The binder covers a surface of UPF0102 protein CZ674_05215, from Actinomycetota, formed by one face of a helix and the strands and loops beside it. Nonpolar side chains lie among charged ones there. A computer model supplies every structure and binding effect described here, and none has been measured.

Target sequence: MKDRAQTGRIGEDLAAEHLERQGYQIIDRNWRCSLGELDIVAFAGGLTVAVEVKTRRSARFGPPLEAITEEKLARLRLLAVEWMRAHDRRGRIRLDAIGIELKPEGRARIQHVEAMS

Starting design, a 78-residue minibinder: SEKMKKKIAEFIKFAKRALKSPDLTGFSKAEIKEAALREYKILMFKLQNGEDDDDDDDDLANAEMDEEEEEAFLKALQ

Folding the sequences together gives this model.
């Protein structure tokens, strides 16, 4: 039960580190408004990217990570509009997902899906 | 519940603001309307079935709403 919150925090930190290694600048994390939350907002090459992070612990032969649903994607689009308004920004925003699989040995597998919309 | 009704009222304000904003994201007005409608369906399903907002995982992917209700919502956004 408490491990789910810690797992999510670990996964989000790993996703942020992954983005930084790929040259992204982290602009915001865990931004909240009345509709919900954006996990990470990053910037690269003139493009703003909102990143949804999904983290799970997996066994060696666990099932594949589930895709983001159309309902979650719809919510992320609305959050992205509000984020841009709230930060007085404009321009294209891309929606990405990062899947984090935490292996039993403490290793992580990172799966970055660009432009999931 | 009254908590759910308040959430729906806040959502309508949110959706109106999103549709009246300048084109800030490159998403079309149609895409924003579709996203708003999808979220509204989820919220109305939760209200009608007495569910809390905290159970907003994707199990509600097939929430349904009749066409009259959809049109009333979209008209309210005008």
């Amino acid at each position: 039960m408490k491990d789910r919150a810690q797992t999510g925090r670990i996964g989000e930190d790993l996703a942020a580190e992954h983005l930084e290694r790929q040259g992204y600048q982290i602009i915001d994390r865990n931004w909240r408004c009345s509709l919900g939350e954006l996990d990470i907002v990053a910037f690269a090459g003139g493009l703003t990217v909102a990143v949804e992070v999904k983290t799970r612990r997996s066994a060696r032969f666990g099932p594949p990570l589930e895709a983001i649903t159309e309902e979650k994607l719809a919510r992320l689009r609305l959050l992205a509009v509000e984020w841009m308004r709230a930060h007085d920004r404009r321009g294209r925003i891309r929606l990405d997902a990062i899947g984090i699989e935490l292996k039993p040995e403490g290793r992580a597998r990172i799966q970055h899906v660009e432009a999931m919309s | 519940s009254e908590k759910m009704k308040k959430k729906i009222a806040e959502f309508i304000k949110f959706a109106k603001r999103a549709l009246k904003s300048p084109d800030l994201t490159g998403f079309s007005k149609a895409e924003i309307k579709e996203a708003a409608l999808r979220e509204y369906k989820i919220l109305m399903f939760k209200l009608q079935n007495g569910e809390d907002d905290d159970d907003d995982d994707d199990d509600l992917a097939n929430a349904e709403m009749d066409e009259e209700e959809e049109e009333a919502f979209l008209k309210a956004l005008q």

At the start, the binder's first two helices lie against target L35 and L78, while the loop between them reaches target V81 and I93. Salt bridges tie the binder to target E71, R75 and E82.

## F27Y

What does a hydroxyl on the binder's loop phenylalanine, F27Y, do?

Prediction: It is expected to hurt. F27 rests against target R77, I93 and L95, whereas tyrosine keeps R77 and trades the other two for V81. Binder I32 loses V81, and new contacts from binder E10 and E39 do not make up the difference. The hydroxyl may be unwelcome near the nonpolar strand residues.

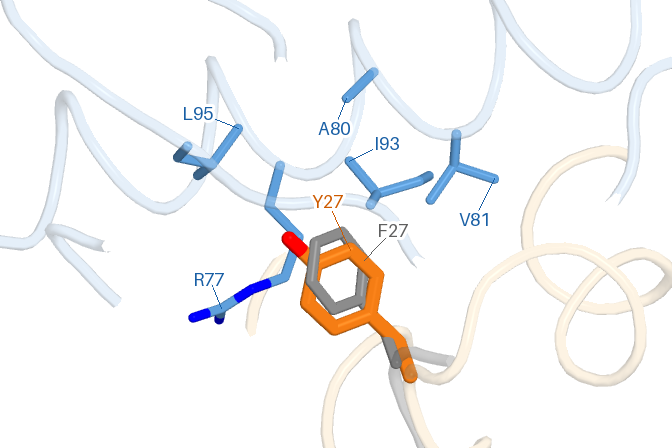
F27Y, with the old side chain in gray, the new one in orange, and target R77, V81, I93 and L95 in blue. The close-ups each come from a single predicted structure, whose polar contacts are dashed; a bond that most other predictions lack is treated as absent in the text.

## D58N

Does removing a charge from the binder's third helix with D58N matter?

Prediction: The variant comes out about level with the starting design, which is retained. Neither aspartate nor asparagine holds a lasting contact with the target.

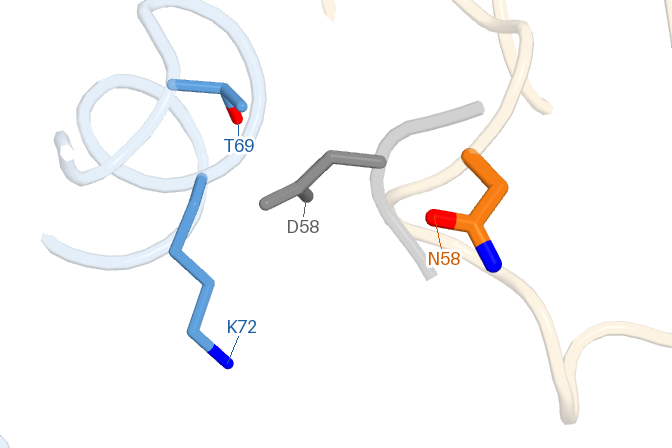
D58N, shown with target T69 and K72.

## A35E

How does A35E fare in the binder's second helix?

Prediction: A much weaker binder is expected. The alanine sits against target A74 and L78, and with glutamate the binder cannot be placed reliably. A long, charged side chain probably fits poorly into this close, nonpolar contact.

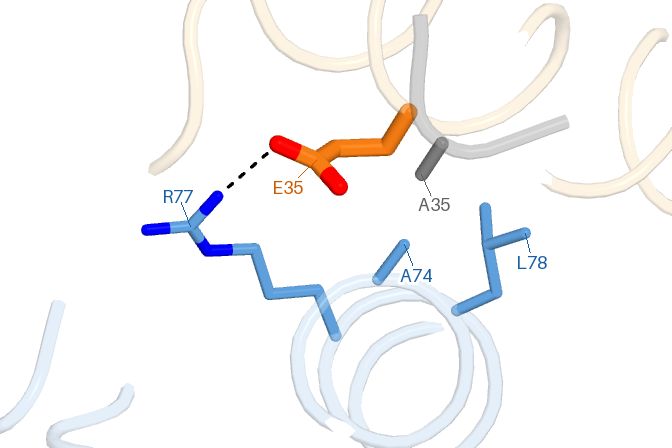
Binder mutation A35E with target A74, R77 and L78.

## A36G

What if the neighbouring alanine loses its methyl group, A36G?

Prediction: This variant comes out behind. Both residues only graze target L78, so the contacts do not explain the result. Glycine's flexibility may make the second helix less stable.

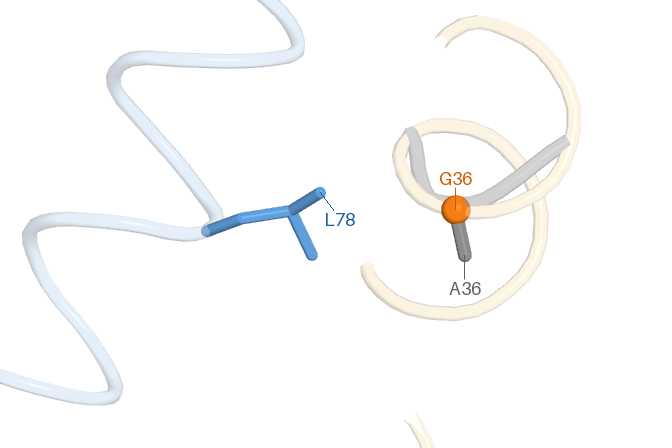
A36G beside target L78.

## A61F

What comes of adding a ring to the third helix with A61F?

Prediction: Little change in binding is expected, and the mutation is not kept. Phenylalanine leans on target E71, which alanine only brushes, but a ring may gain little from a charged partner.

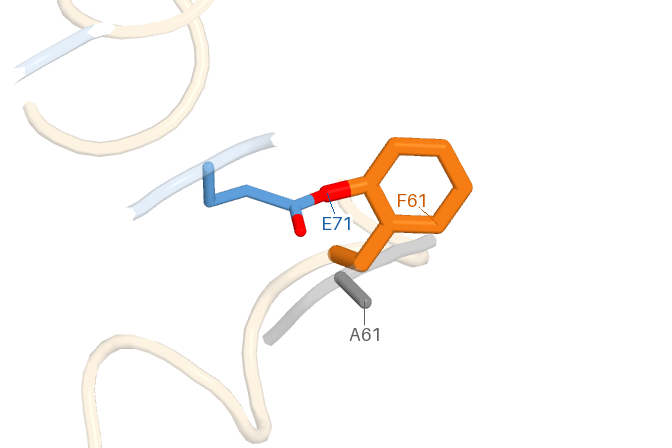
A61F beside target E71.

## I32A

And if I32A shortens a side chain in the second helix?

Prediction: The mutation is expected to hurt badly. Isoleucine meets target V81, while the alanine variant has no dependable modelled pose. The branched side chain probably fills space that a methyl group leaves empty.

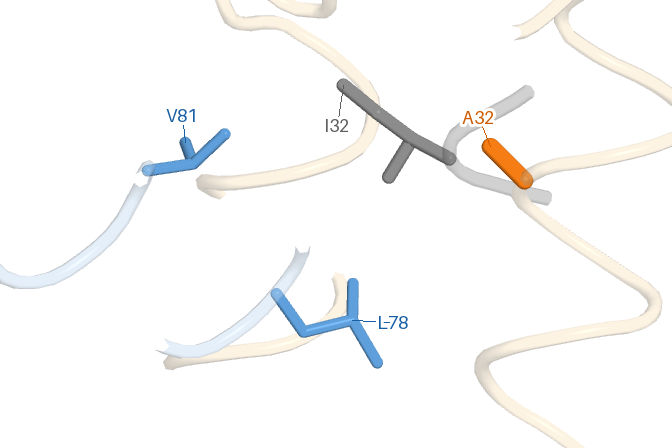
I32A with target L78 and V81.

## D56E

Does lengthening an acidic loop residue, D56E, make a difference?

Prediction: The two designs come out about even, so aspartate stays. D56 forms a salt bridge with target R75, and glutamate finds no regular partner. That bridge appears dispensable, perhaps because binder E39 also pairs with R75.

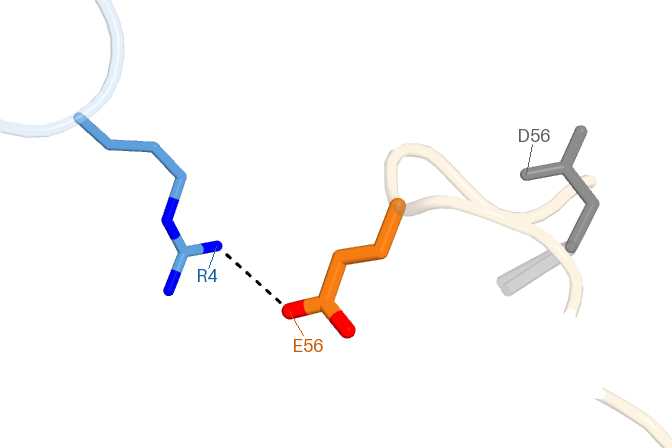
D56E with target R4, the old binder laid onto the new pose.

## F14L

What happens when F14L replaces a ring in the first helix?

Prediction: The variant comes out ahead and becomes the best design so far, carrying L14 forward. Phenylalanine touches target C33, L35, L78 and E82, while leucine keeps only L35 and E82. The lost contacts do not explain the gain, though a smaller, still nonpolar side chain may let the helix settle more comfortably.

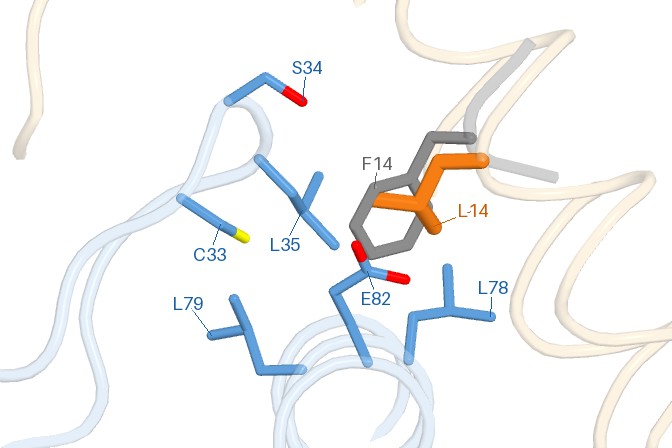
F14L among target C33, L35, L78 and E82.

## E39Y

With L14 in place, how does E39Y do in the second helix?

Prediction: It is expected to be a weaker binder than the best design so far. Glutamate contacts target L35 and pairs its charge with R75; tyrosine touches both but cannot form the salt bridge. Binder R38 also loses its bridge to target E71, so the cost plausibly comes from broken charge pairs.

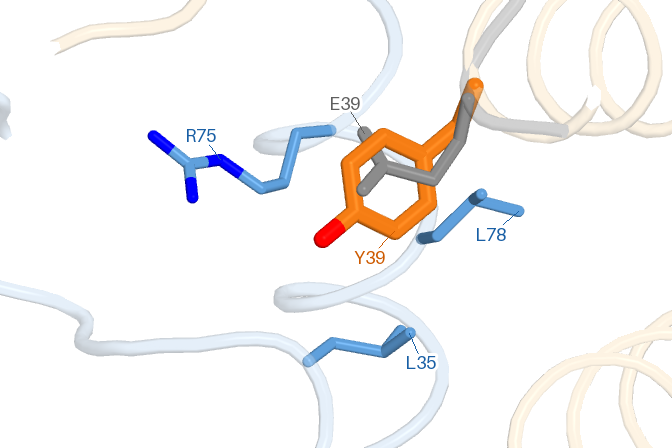
E39Y with target L35, R75 and L78.

## R17I

What follows from making a first-helix arginine nonpolar, R17I?

Prediction: The design comes out far behind. Arginine forms a salt bridge with target E82 and lies along target R85 despite their like charges. Isoleucine loses the bridge and hardly reaches R85, which seems to outweigh a new backbone hydrogen bond between binder T25 and target G91.

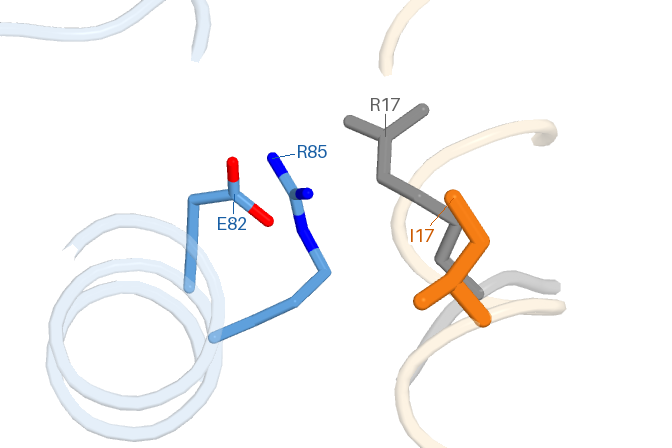
R17I with target E82 and R85.

## T25R

How does the binder's loop respond to T25R?

Prediction: This is expected to hurt a great deal. Threonine nestles against target V81, M84 and I93, and its backbone hydrogen-bonds to that of I93. With arginine, no trustworthy pose emerges, possibly because this nonpolar patch accommodates a charge poorly.

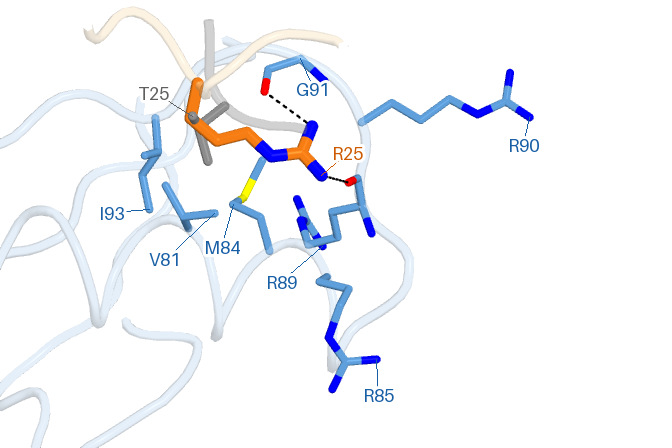
T25R with target V81, M84, R85 and I93.

## L14Q

What if an amide takes the leucine's place, L14Q?

Prediction: The variant falls far behind the best design so far. Leucine contacts target L35 and E82, whereas glutamine leaves the binder's placement uncertain. The two are similar in size, which points to polarity as the problem.

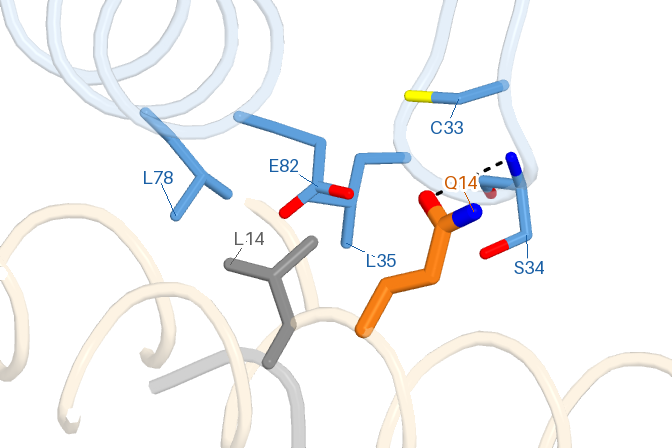
L14Q among target C33, L35, L78 and E82.

## L14S

And a small hydroxyl side chain at the same position, L14S?

Prediction: Serine is also expected to give a much weaker binder, so L14 stays. No reliable pose shows what replaces leucine's contacts with target L35 and E82. Taken together, the residues tried here suggest a need for nonpolar bulk, with leucine fitting better than phenylalanine.

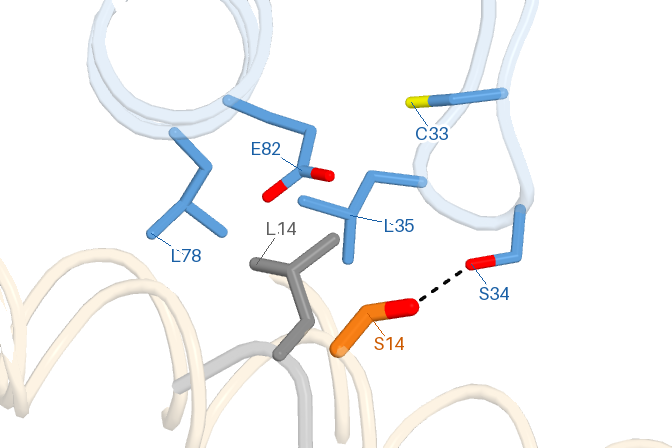
L14S among target C33, L35, L78 and E82.

## F27Y alongside L14

What does F27Y do in the design that carries L14?

Prediction: Here it comes out far behind. Tyrosine keeps target R77 and I93 and adds V81, but again loses L95, while binder E10 gains a contact with target S34. In both backgrounds, the hydroxyl seems to shift the ring away from L95.

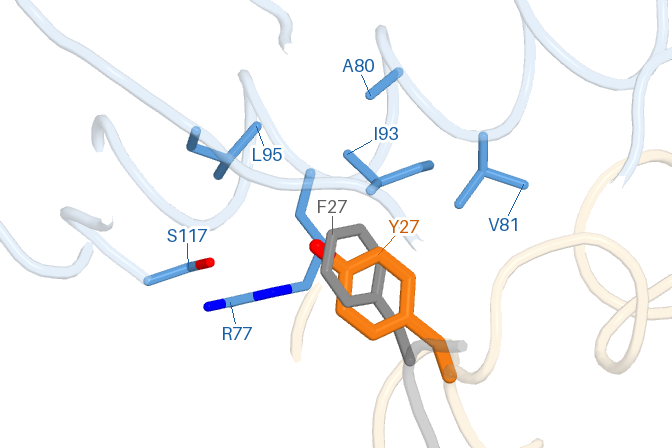
F27Y in the L14 design, with target R77, V81, I93 and L95.

## L24R

What is the effect of a positive charge in the loop through L24R?

Prediction: Binding is expected to stay about the same, and leucine is retained. Arginine gives up leucine's packing against target R85 and R90 but preserves the backbone hydrogen bond to G91. That packing apparently contributes little.

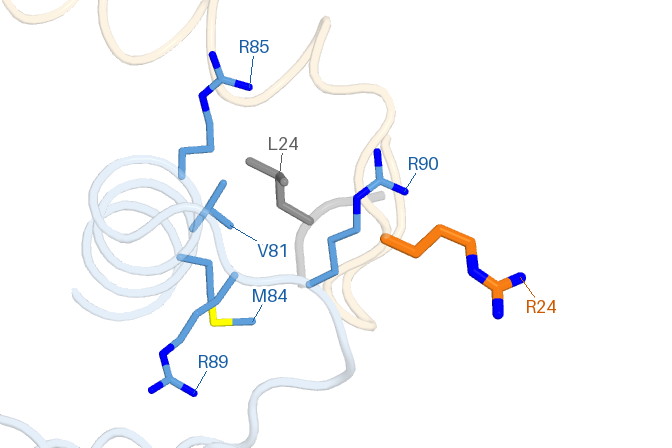
L24R with target M84, R85, R89 and R90.

## T25F

How does an aromatic ring in the loop, T25F, fare?

Prediction: It is expected to help, and the variant becomes the best design so far. Phenylalanine keeps threonine's contacts with target V81, M84 and I93, including the backbone hydrogen bond, and also reaches R85. Binder L24 loses its contacts with target R85, R90 and G91. Fuller coverage of the nonpolar patch probably more than repays that loss.

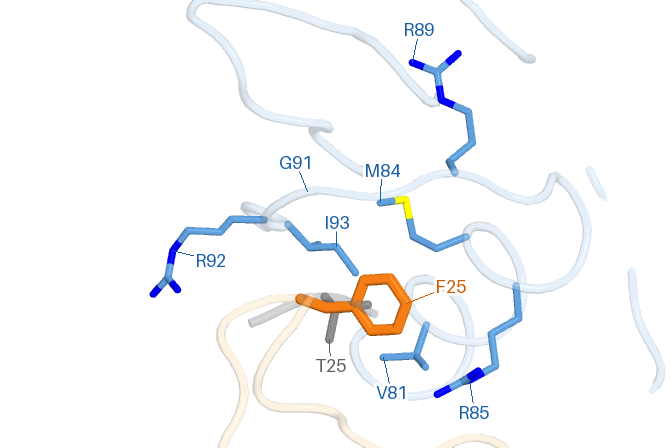
T25F with target V81, M84, R85 and I93.

## The resulting design

The best design overall carries F14L and T25F, and it comes out far ahead of the start in the prediction, with a confidently modelled interface.

Final sequence: SEKMKKKIAEFIKLAKRALKSPDLFGFSKAEIKEAALREYKILMFKLQNGEDDDDDDDDLANAEMDEEEEEAFLKALQ

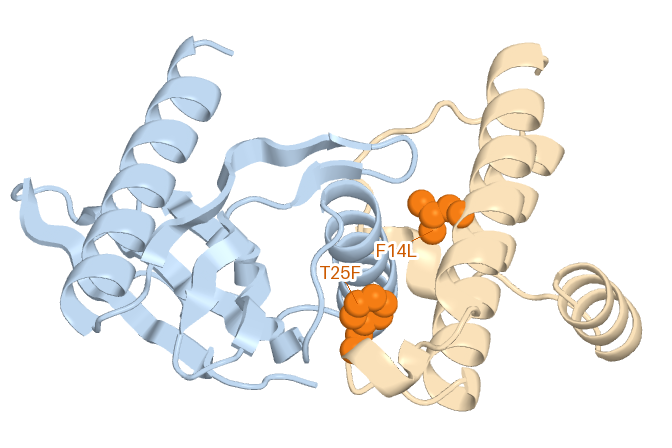
The whole final complex, with the target in pale blue, the binder in pale orange, and the side chains from F14L and T25F as orange spheres.

## What does this target want from a binder?

The predictions favor well-fitted nonpolar side chains over two patches. Around target L35 and L78, where binder F11 also sits, they favor leucine at binder position 14 and a small alanine at 35. Around target V81, M84 and I93, they favor phenylalanines at binder positions 25 and 27, with the backbone of 25 hydrogen-bonded to target I93. Isoleucine is preferred to alanine at binder position 32, although its contact with V81 is not among those of the final interface.

Beside these patches, the predictions favor complementary charges: binder R17 for target E82 and binder E39 for target R75, accompanied by the bridge from binder R38 to target E71. The mutations tried at binder positions 24, 56, 58 and 61 make little computed difference. The changes to avoid, as modelled, are polar residues at binder position 14, arginine at 25, a hydroxyl on the ring at 27, glutamate at 35, glycine at 36, and giving up the salt bridges at 17 and 39.